Biochemist: The target is an adhesin from Pseudomonas, or possibly one domain of it: MKRLGVPDNAAGRQMLTDHLTRSAKTDGNLINAFSNQYGKFEVRESLFMGPSGKAANFQSTFQVLDDGSRKLSTVIPLH

The starting antibody Fv, with heavy chain (HC) and light chain (LC) each numbered sequentially, is: VH: EVQLVESGGGLVQPGGSLRLSCAASGFTFSSYFMVWVRQAPGKGLEWVAFISRKGSSTYYADTMKGRFTISRDNSKNTLYLQMNSLRAEDTAVYYCTRLPRGMSDLDVWGQGTLVTVSS VL: DIQMTQSPSSLSASVGDRVTITCSASSSVLDVYWYQQKPGKSPKPWIYRTSDLASGVPSRFSGSGSGTDFTLTISSLQPEDFATYYCQHNWLARSTFGQGTKVEIK

In silico complex, binder last:
């Protein structure tokens, strides 16, 4: 996250969370979907460009709630 | 039955090295992220390291960085922790644990293996 | 990094008491996870994503909170609830545990 210019604080976490939340509404970035005892999930991949102008790929997993909305569950940086 | 069984713990002198193993059974090992967590005697849980499904991405707690290496052999259903330059503060029970798909909780834990670093 | 501070470090209470354990993050986090650990045993998942009980966890347990302050509550303490409880924050493949809260039955 430092390489991207994202602060190591609540503002930085919100910055990434806002990006990932927007990516959950984007067509064409879904790479997997599954269900288990915890619920229904979608896995998405997105490119985030940080304030530094550098970018990284993130794999994010969202729970699909009964009303169709997505709740961010996990985030894994690729590389 | 889903199981994780750690081995390789023991007594080692400061500055020494030790390799821990974790044998996985009852699930498709290569489909899961894996984690090491440790617990010093009478103390709390401390996250040690994370490894991706194929082993291509690894992350470490800052206090272990450069000294410990997490790895896996998916053909043997085995997770490893190579520990070098051991210090007295590394004395702990080391747990192998699994992240379930979709969640960030650690759903399956081994019984742990004790590492004692003492002169 | 986020620091997770649990309070109290230990407590002693009677069967039937309402018990509340807190977990405070050094800055705002999305969710916390809770684990129960009994002496000589490995930790068990107890509450995931702040408020969802793990399978087999009695309904007397509940979790709540947001931002920096999270709680685990036992509405009516039972003898089998003697254990140490840990909260955990996970972000970007990294994890931080609270120091634990030991619950003793009088």
């Amino acid at each position: 996250m430092k390489r991207l210019g994202v602060p190591d604080n609540a503002a930085g976490r919100q910055m990434l969370t806002d990006h990932l939340t927007r990516s959950a509404k984007t067509d064409g970035n879904l790479i997997n979907a599954f269900s288990n005892q915890y619920g229904k999930f979608e896995v998405r991949e997105s490119l985030f460009m940080g304030p530094s102008g550098k970018a990284a790929n993130f794999q994010s997993t969202f729970q699909v709630l009964d009303d169709g909305s997505r709740k961010l569950s996990t985030v894994i940086p690729l590389h | 039955e889903v199981q994780l069984v750690e081995s390789g713990g023991g007594l080692v002198q400061p500055g020494g090295s030790l390799r821990l193993s974790c044998a996985a059974s009852g699930f498709t090992f290569s489909s899961y992220f894996m984690v090491w967590v440790r617990q010093a005697p009478g103390k709390g849980l401390e996250w040690v390291a994370f490894i991706s499904r194929k082993g291509s991405s690894t992350y470490y707690a800052d206090t272990m960085k450069g000294r410990f290496t997490i790895s896996r052999d998916n053909s043997k259903n085995t997770l490893y922790l190579q520990m070098n330059s051991l210090r007295a503060e590394d004395t702990a029970v080391y747990y192998c644990t699994r992240l379930p798909r979709g969640m960030s909780d650690l759903d399956v834990w081994g019984q742990g293996t004790l590492v004692t670093v003492s002169s | 990094d986020i620091q997770m501070t649990q309070s109290p470090s230990s407590l002693s209470a009677s069967v039937g008491d309402r018990v509340t354990i807190t977990c405070s993050a050094s800055s705002s986090v999305l969710d916390v996870y809770w684990y129960q650990q009994k002496p000589g045993k490995s930790p068990k998942p107890w509450i995931y994503r702040t408020s969802d009980l793990a399978s087999g966890v009695p309904s007397r347990f509940s979790g709540s909170g947001s931002g920096t302050d999270f709680t685990l509550t036992i509405s009516s303490l039972q003898p089998e609830d003697f254990a140490t409880y840990y909260c955990q924050h996970n972000w970007l493949a990294r994890s931080t545990f609270g120091q634990g809260t030991k619950v003793e039955i009088k």

Where do they meet?

Structural biologist: Mostly on the target's strands. LC Trp91 and Leu92 cover a hydrophobic patch around target Leu16 and Val75, HC Phe33, Phe50 and Tyr59 meet Ile76 and Pro77, and CDR-H3 reaches toward Phe34 and Tyr38. Every structure and outcome here is computed, and none has experimental confirmation.

Biochemist: Would HC R101P+G102N+S104T bind better or worse than the starting baseline?

Structural biologist: Worse, by prediction. In CDR-H3, Arg101 lies against target Phe34, and the backbones of Arg101 and Gly102 hydrogen-bond to Asn36 and Ser73. The variant has no reliable pose, so loop distortion by proline is only a guess.

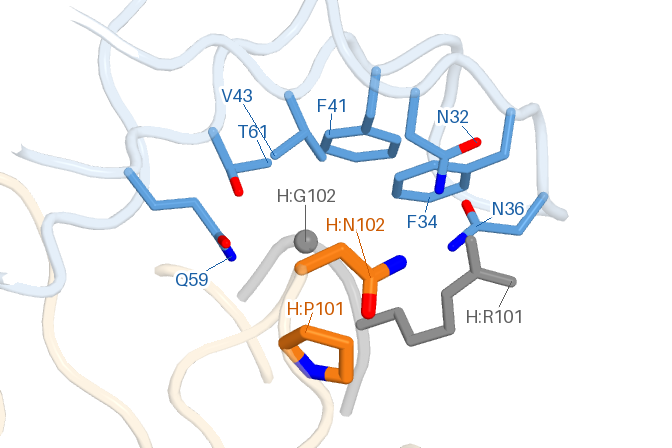
HC R101P and G102N near target Phe34, Asn36 and Thr61, with old side chains gray, new ones orange and target residues blue. The close-ups each come from a single predicted structure, whose polar contacts are dashed; the text goes by what most predictions agree on, which may be fewer bonds.

Biochemist: What's the verdict on HC Y59N+G102K+D107Q?

Structural biologist: Unfavorable, with much weaker predicted binding. The edits remove Tyr59's ring from target Pro77 and put a long cation at the compact Gly102, while Asp107 has no stable contact to lose. This pose is also too uncertain to assign blame.

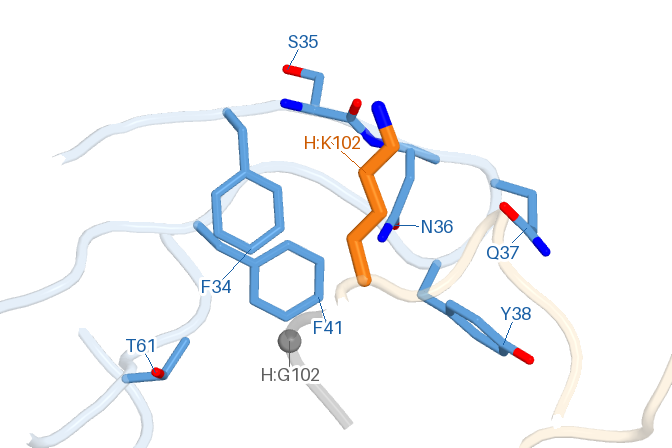
HC G102K, overlaid on the baseline pose, near target Phe34, Asn36 and Tyr38.

Biochemist: Is HC F33N+G102D with LC S55A an improvement?

Structural biologist: Yes, a predicted improvement, and the new baseline. HC Asp102 trades glycine's bond to target Ser73 for packing on Phe34 and Val43, a hydrogen bond to Gln59 and a backbone bond to Thr61. HC Asn33 largely releases Ile76, and LC Ala55 grazes Gln37 and Tyr38. A short hydrogen-bond acceptor plausibly suits this partly polar surface, though no edit is isolated.

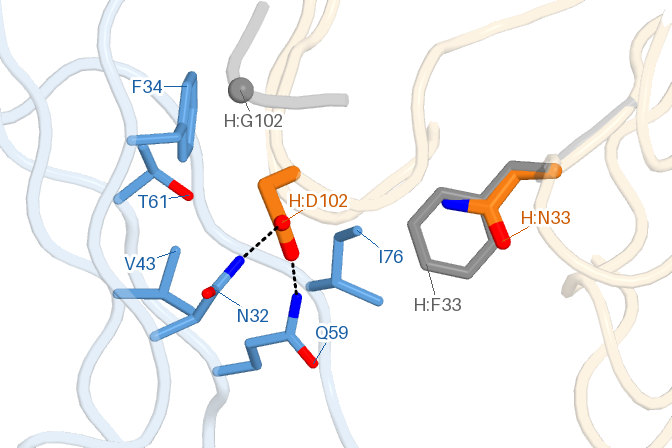
HC G102D and F33N near target Phe34, Gln59, Thr61 and Ile76, with the old binder overlaid on the new pose.

Biochemist: Which binds more strongly, HC S57R+Y59F+S104A or the baseline?

Structural biologist: The baseline, in the prediction. Arg57 in CDR-H2 gains contact with target Leu78 and His79, and Phe59 stays on Pro77. But Ala104 lacks the hydroxyl that bonds to Thr74, and HC Asp102 loses Thr61, which may outweigh the gains.

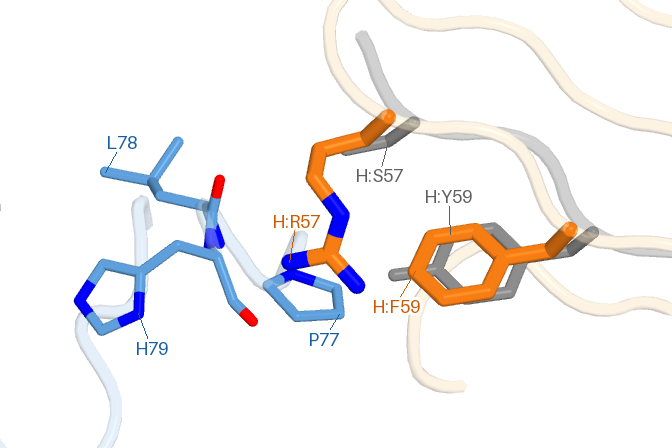
HC S57R and Y59F beside target Pro77, Leu78 and His79.

Biochemist: Would you order HC R101I with LC L53Y+L92I?

Structural biologist: No, predicted binding drops. HC Ile101 gains packing on target Val43, and LC Tyr53, like the leucine, only brushes Tyr38. In CDR-L3, Ile92 loses Phe58 and neighboring Trp91 loses Val75, so a beta-branched side chain may fit that patch less well.

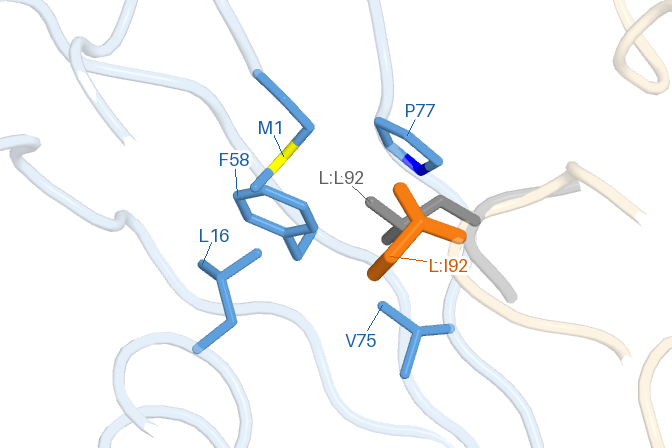
LC L92I among target Met1, Leu16, Phe58, Val75 and Pro77.

Biochemist: And the verdict on HC D102I+M103L+S104A?

Structural biologist: Unfavorable, with weaker computed binding. Ile102 still touches target Phe34 but drops the bonds to Gln59 and Thr61, Leu103 shifts from Phe34 to Tyr38, and Ala104 loses its bond to Thr74. Hydrophobic contact seems a poor substitute for this loop's hydrogen bonds.

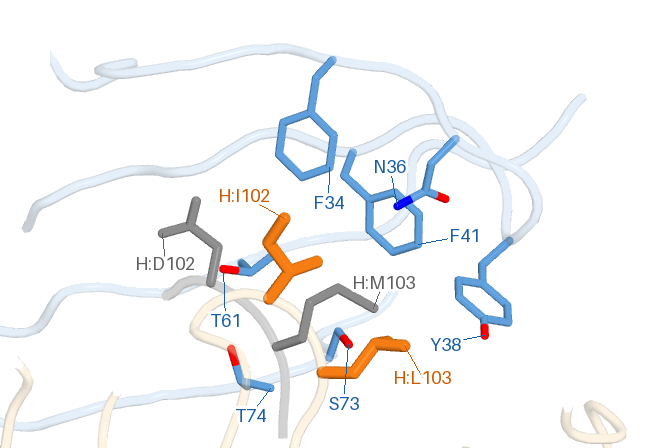
HC D102I and M103L near target Phe34, Tyr38, Phe41 and Thr61.

Biochemist: Does LC Y48I improve binding?

Structural biologist: Yes, in the model, so it carries forward. This framework position keeps its packing on target Tyr38 while giving up a hydrogen bond to Ser73. LC Arg49 moves from Lys71 to Phe41, and HC Ser104 settles against Thr74. Easing that like-charge encounter may help.

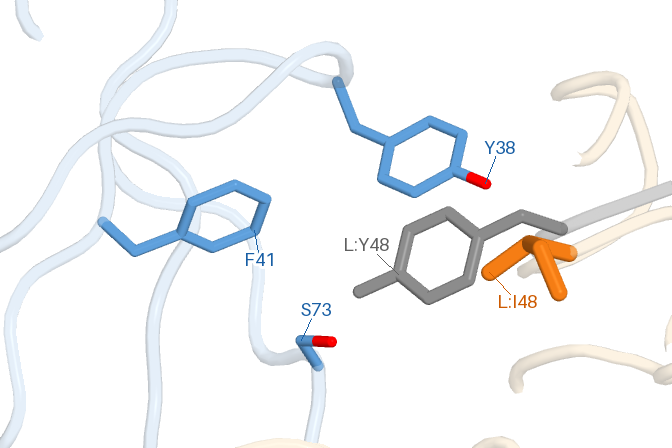
LC Y48I near target Tyr38, Phe41 and Ser73.

Biochemist: How does HC S56R with LC I48Y+A54P rank?

Structural biologist: The variant appears stronger in the prediction and becomes the baseline, with Tyr48 restored. Position 48 touches target Tyr38 either way, but Pro54 in CDR-L2 now rests on that ring, which alanine only skims. HC Arg56 loses a backbone bond to His79, while HC Asp102 exchanges Asn32 and Gln59 for Asn36. Proline against an aromatic ring is favorable chemistry, but this trial cannot apportion credit.

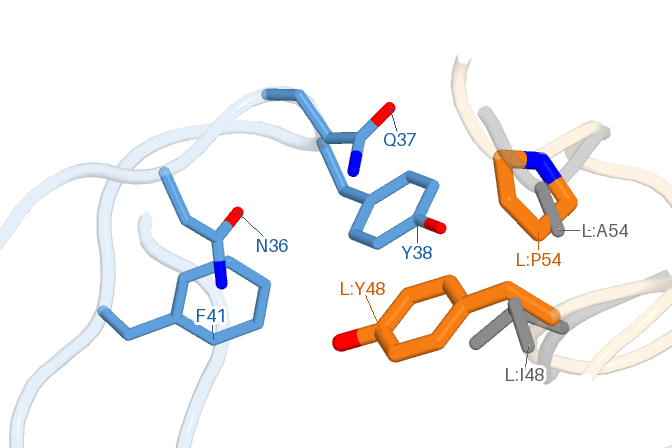
LC I48Y and A54P near target Gln37, Tyr38 and Phe41.

Biochemist: Is LC D52E+L53I+W91Y better or worse?

Structural biologist: Far worse, as modelled. Glu52 retains target Tyr38, and Ile53 loses only glancing contacts. Trp91 spans Arg13, Leu16, Leu72 and Val75, whereas tyrosine keeps just Arg13. The smaller, more polar ring probably leaves that patch uncovered.

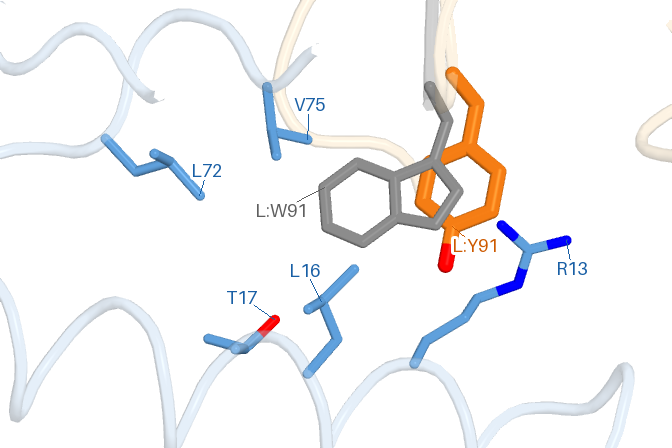
LC W91Y near target Arg13, Leu16, Leu72 and Val75.

Biochemist: What's the call on LC N90R?

Structural biologist: Unfavorable, with a large predicted loss. Neither side chain holds a target contact, yet HC Ser57 and Tyr59 lose their bonds to His79 and Pro77. The cause looks indirect, perhaps a bulky arginine disturbing how the loops sit together.

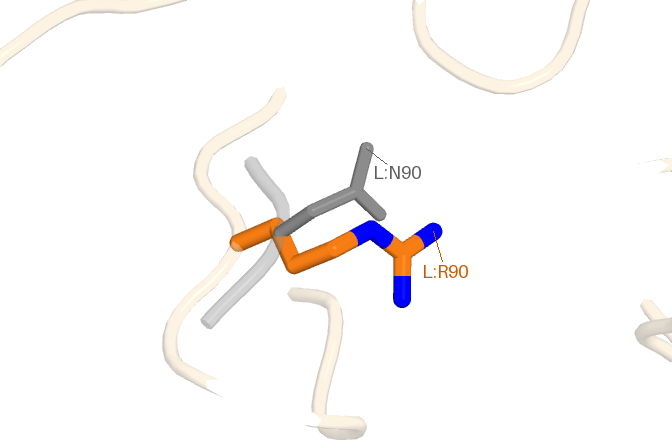
LC N90R, with no target residue close enough to show.

Biochemist: Is HC R53S an improvement?

Structural biologist: No, predicted binding is neither better nor worse, and the baseline stays. Arg53 in CDR-H2 only grazes target Gln59 and serine makes no lasting contact, so little seems at stake.

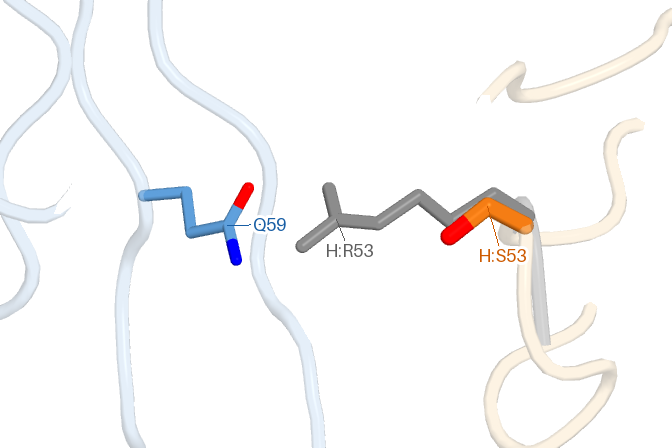
HC R53S near target Gln59.

Biochemist: Rank HC Y59V with LC L92F+A93F against the baseline.

Structural biologist: The baseline is predicted to bind far more strongly. HC Val59 gives up both the packing and the hydrogen bond at target Pro77. LC Phe92 reaches Leu20 but loses Pro77 and the backbone pairing with Val75, while Phe93 moves from Ile76 to Pro77. The added bulk may pry CDR-L3 off the strand.

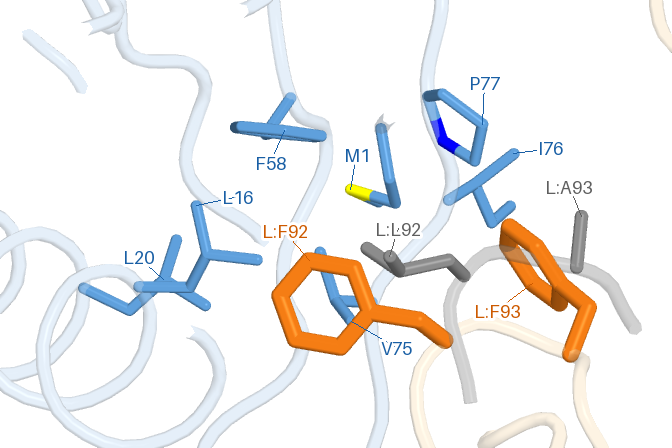
LC L92F and A93F near target Leu20, Val75, Ile76 and Pro77.

Biochemist: Is HC R101K worth ordering?

Structural biologist: Its expected binding is about the same, so Arg101 stays. Both long, positive side chains lie against target Phe34, suggesting that the guanidinium group is dispensable.

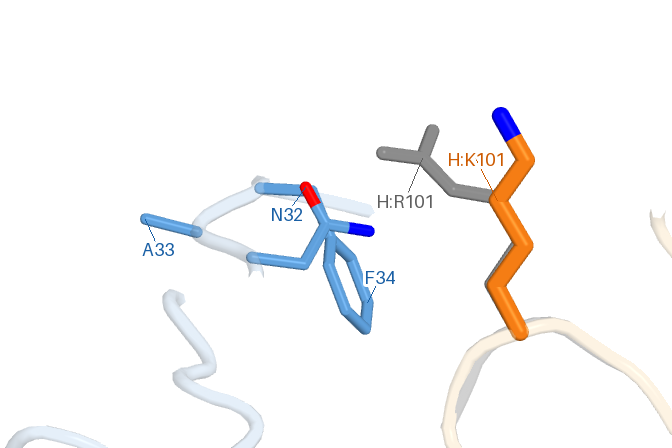
HC R101K beside target Asn32, Ala33 and Phe34.

Biochemist: What's the verdict on HC S52P with LC S27W+A93L?

Structural biologist: Unfavorable, with much weaker modelled binding. LC Trp27 swaps a hydrogen bond to target Arg13 for packing, and LC Leu93 extends from Ile76 to Pro77. HC Pro52 loses a faint touch on Leu78, HC Phe50 leaves Ile76, and HC Ser57 leaves Leu78 and His79. Proline or crowding could be displacing CDR-H2.

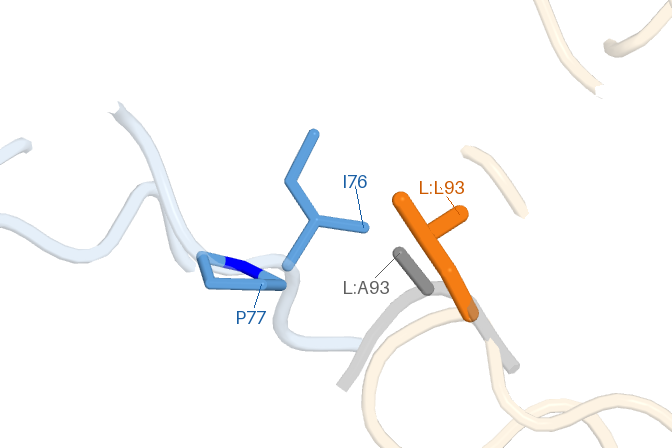
LC A93L beside target Ile76 and Pro77.

Biochemist: Does HC S104A with LC Y48D+L92N improve things?

Structural biologist: No, it is a large predicted regression, without a dependable pose. HC Ser104 now only brushes target Thr74, so the likelier trouble is making LC Tyr48 and Leu92 polar where they face Tyr38 and the Leu16 patch.

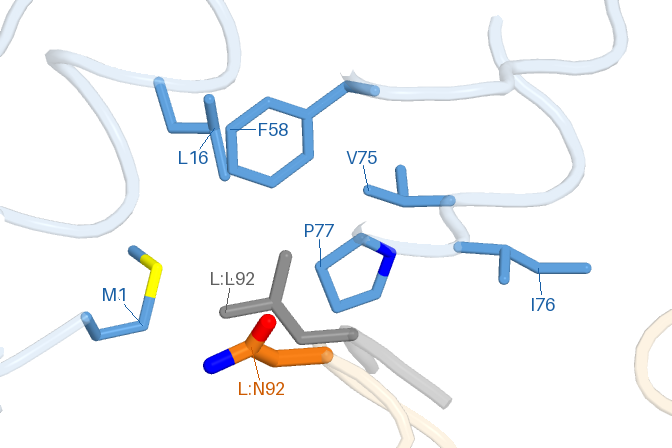
LC L92N near target Leu16, Phe58, Val75 and Pro77.

Biochemist: Which is stronger, LC P54A or the baseline?

Structural biologist: The baseline, by prediction. Alanine only skims target Tyr38, LC Ala55 loses its backbone bond to Gln37, and HC Asp102 loses Asn36. This lone reversal shows that proline contributes, probably through ring packing and a steadier loop.

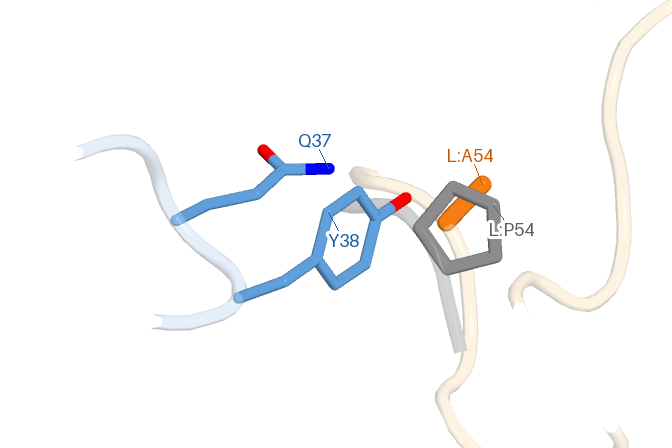
LC P54A beside target Gln37 and Tyr38.

Biochemist: Which design is best overall?

Structural biologist: The one carrying HC F33N+S56R+G102D and LC A54P+S55A. It is predicted to bind far better than the start, with a moderately confident interface. Its sequence is: VH: EVQLVESGGGLVQPGGSLRLSCAASGFTFSSYNMVWVRQAPGKGLEWVAFISRKGRSTYYADTMKGRFTISRDNSKNTLYLQMNSLRAEDTAVYYCTRLPRDMSDLDVWGQGTLVTVSS VL: DIQMTQSPSSLSASVGDRVTITCSASSSVLDVYWYQQKPGKSPKPWIYRTSDLPAGVPSRFSGSGSGTDFTLTISSLQPEDFATYYCQHNWLARSTFGQGTKVEIK

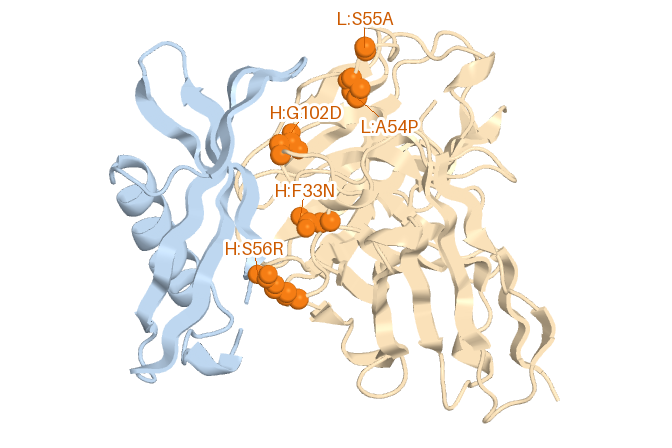
The whole final complex, target pale blue and binder pale orange, with side chains that differ from the start as orange spheres.

Biochemist: So what does this target want?

Structural biologist: The predictions favor hydrophobic cover around target Leu16 and Val75 from LC Trp91 and Leu92, with a small Ala93 alongside, and aromatic HC Phe50 and Tyr59 on Ile76 and Pro77. They favor a short, polar Asp102 in the HC, bonding to target Asn36 and Thr61. Target Tyr38 suits LC Pro54 and a tyrosine or isoleucine at LC 48. HC 101 accepts arginine or lysine, and HC 53 tolerates serine.

They disfavor arginine at LC 90 and alanine at LC 54. Less certainly, since these edits come in groups, avoid shrinking LC Trp91, replacing LC Leu92, enlarging LC Ala93, or stripping the hydrogen-bonding groups from HC 59, 102 and 104.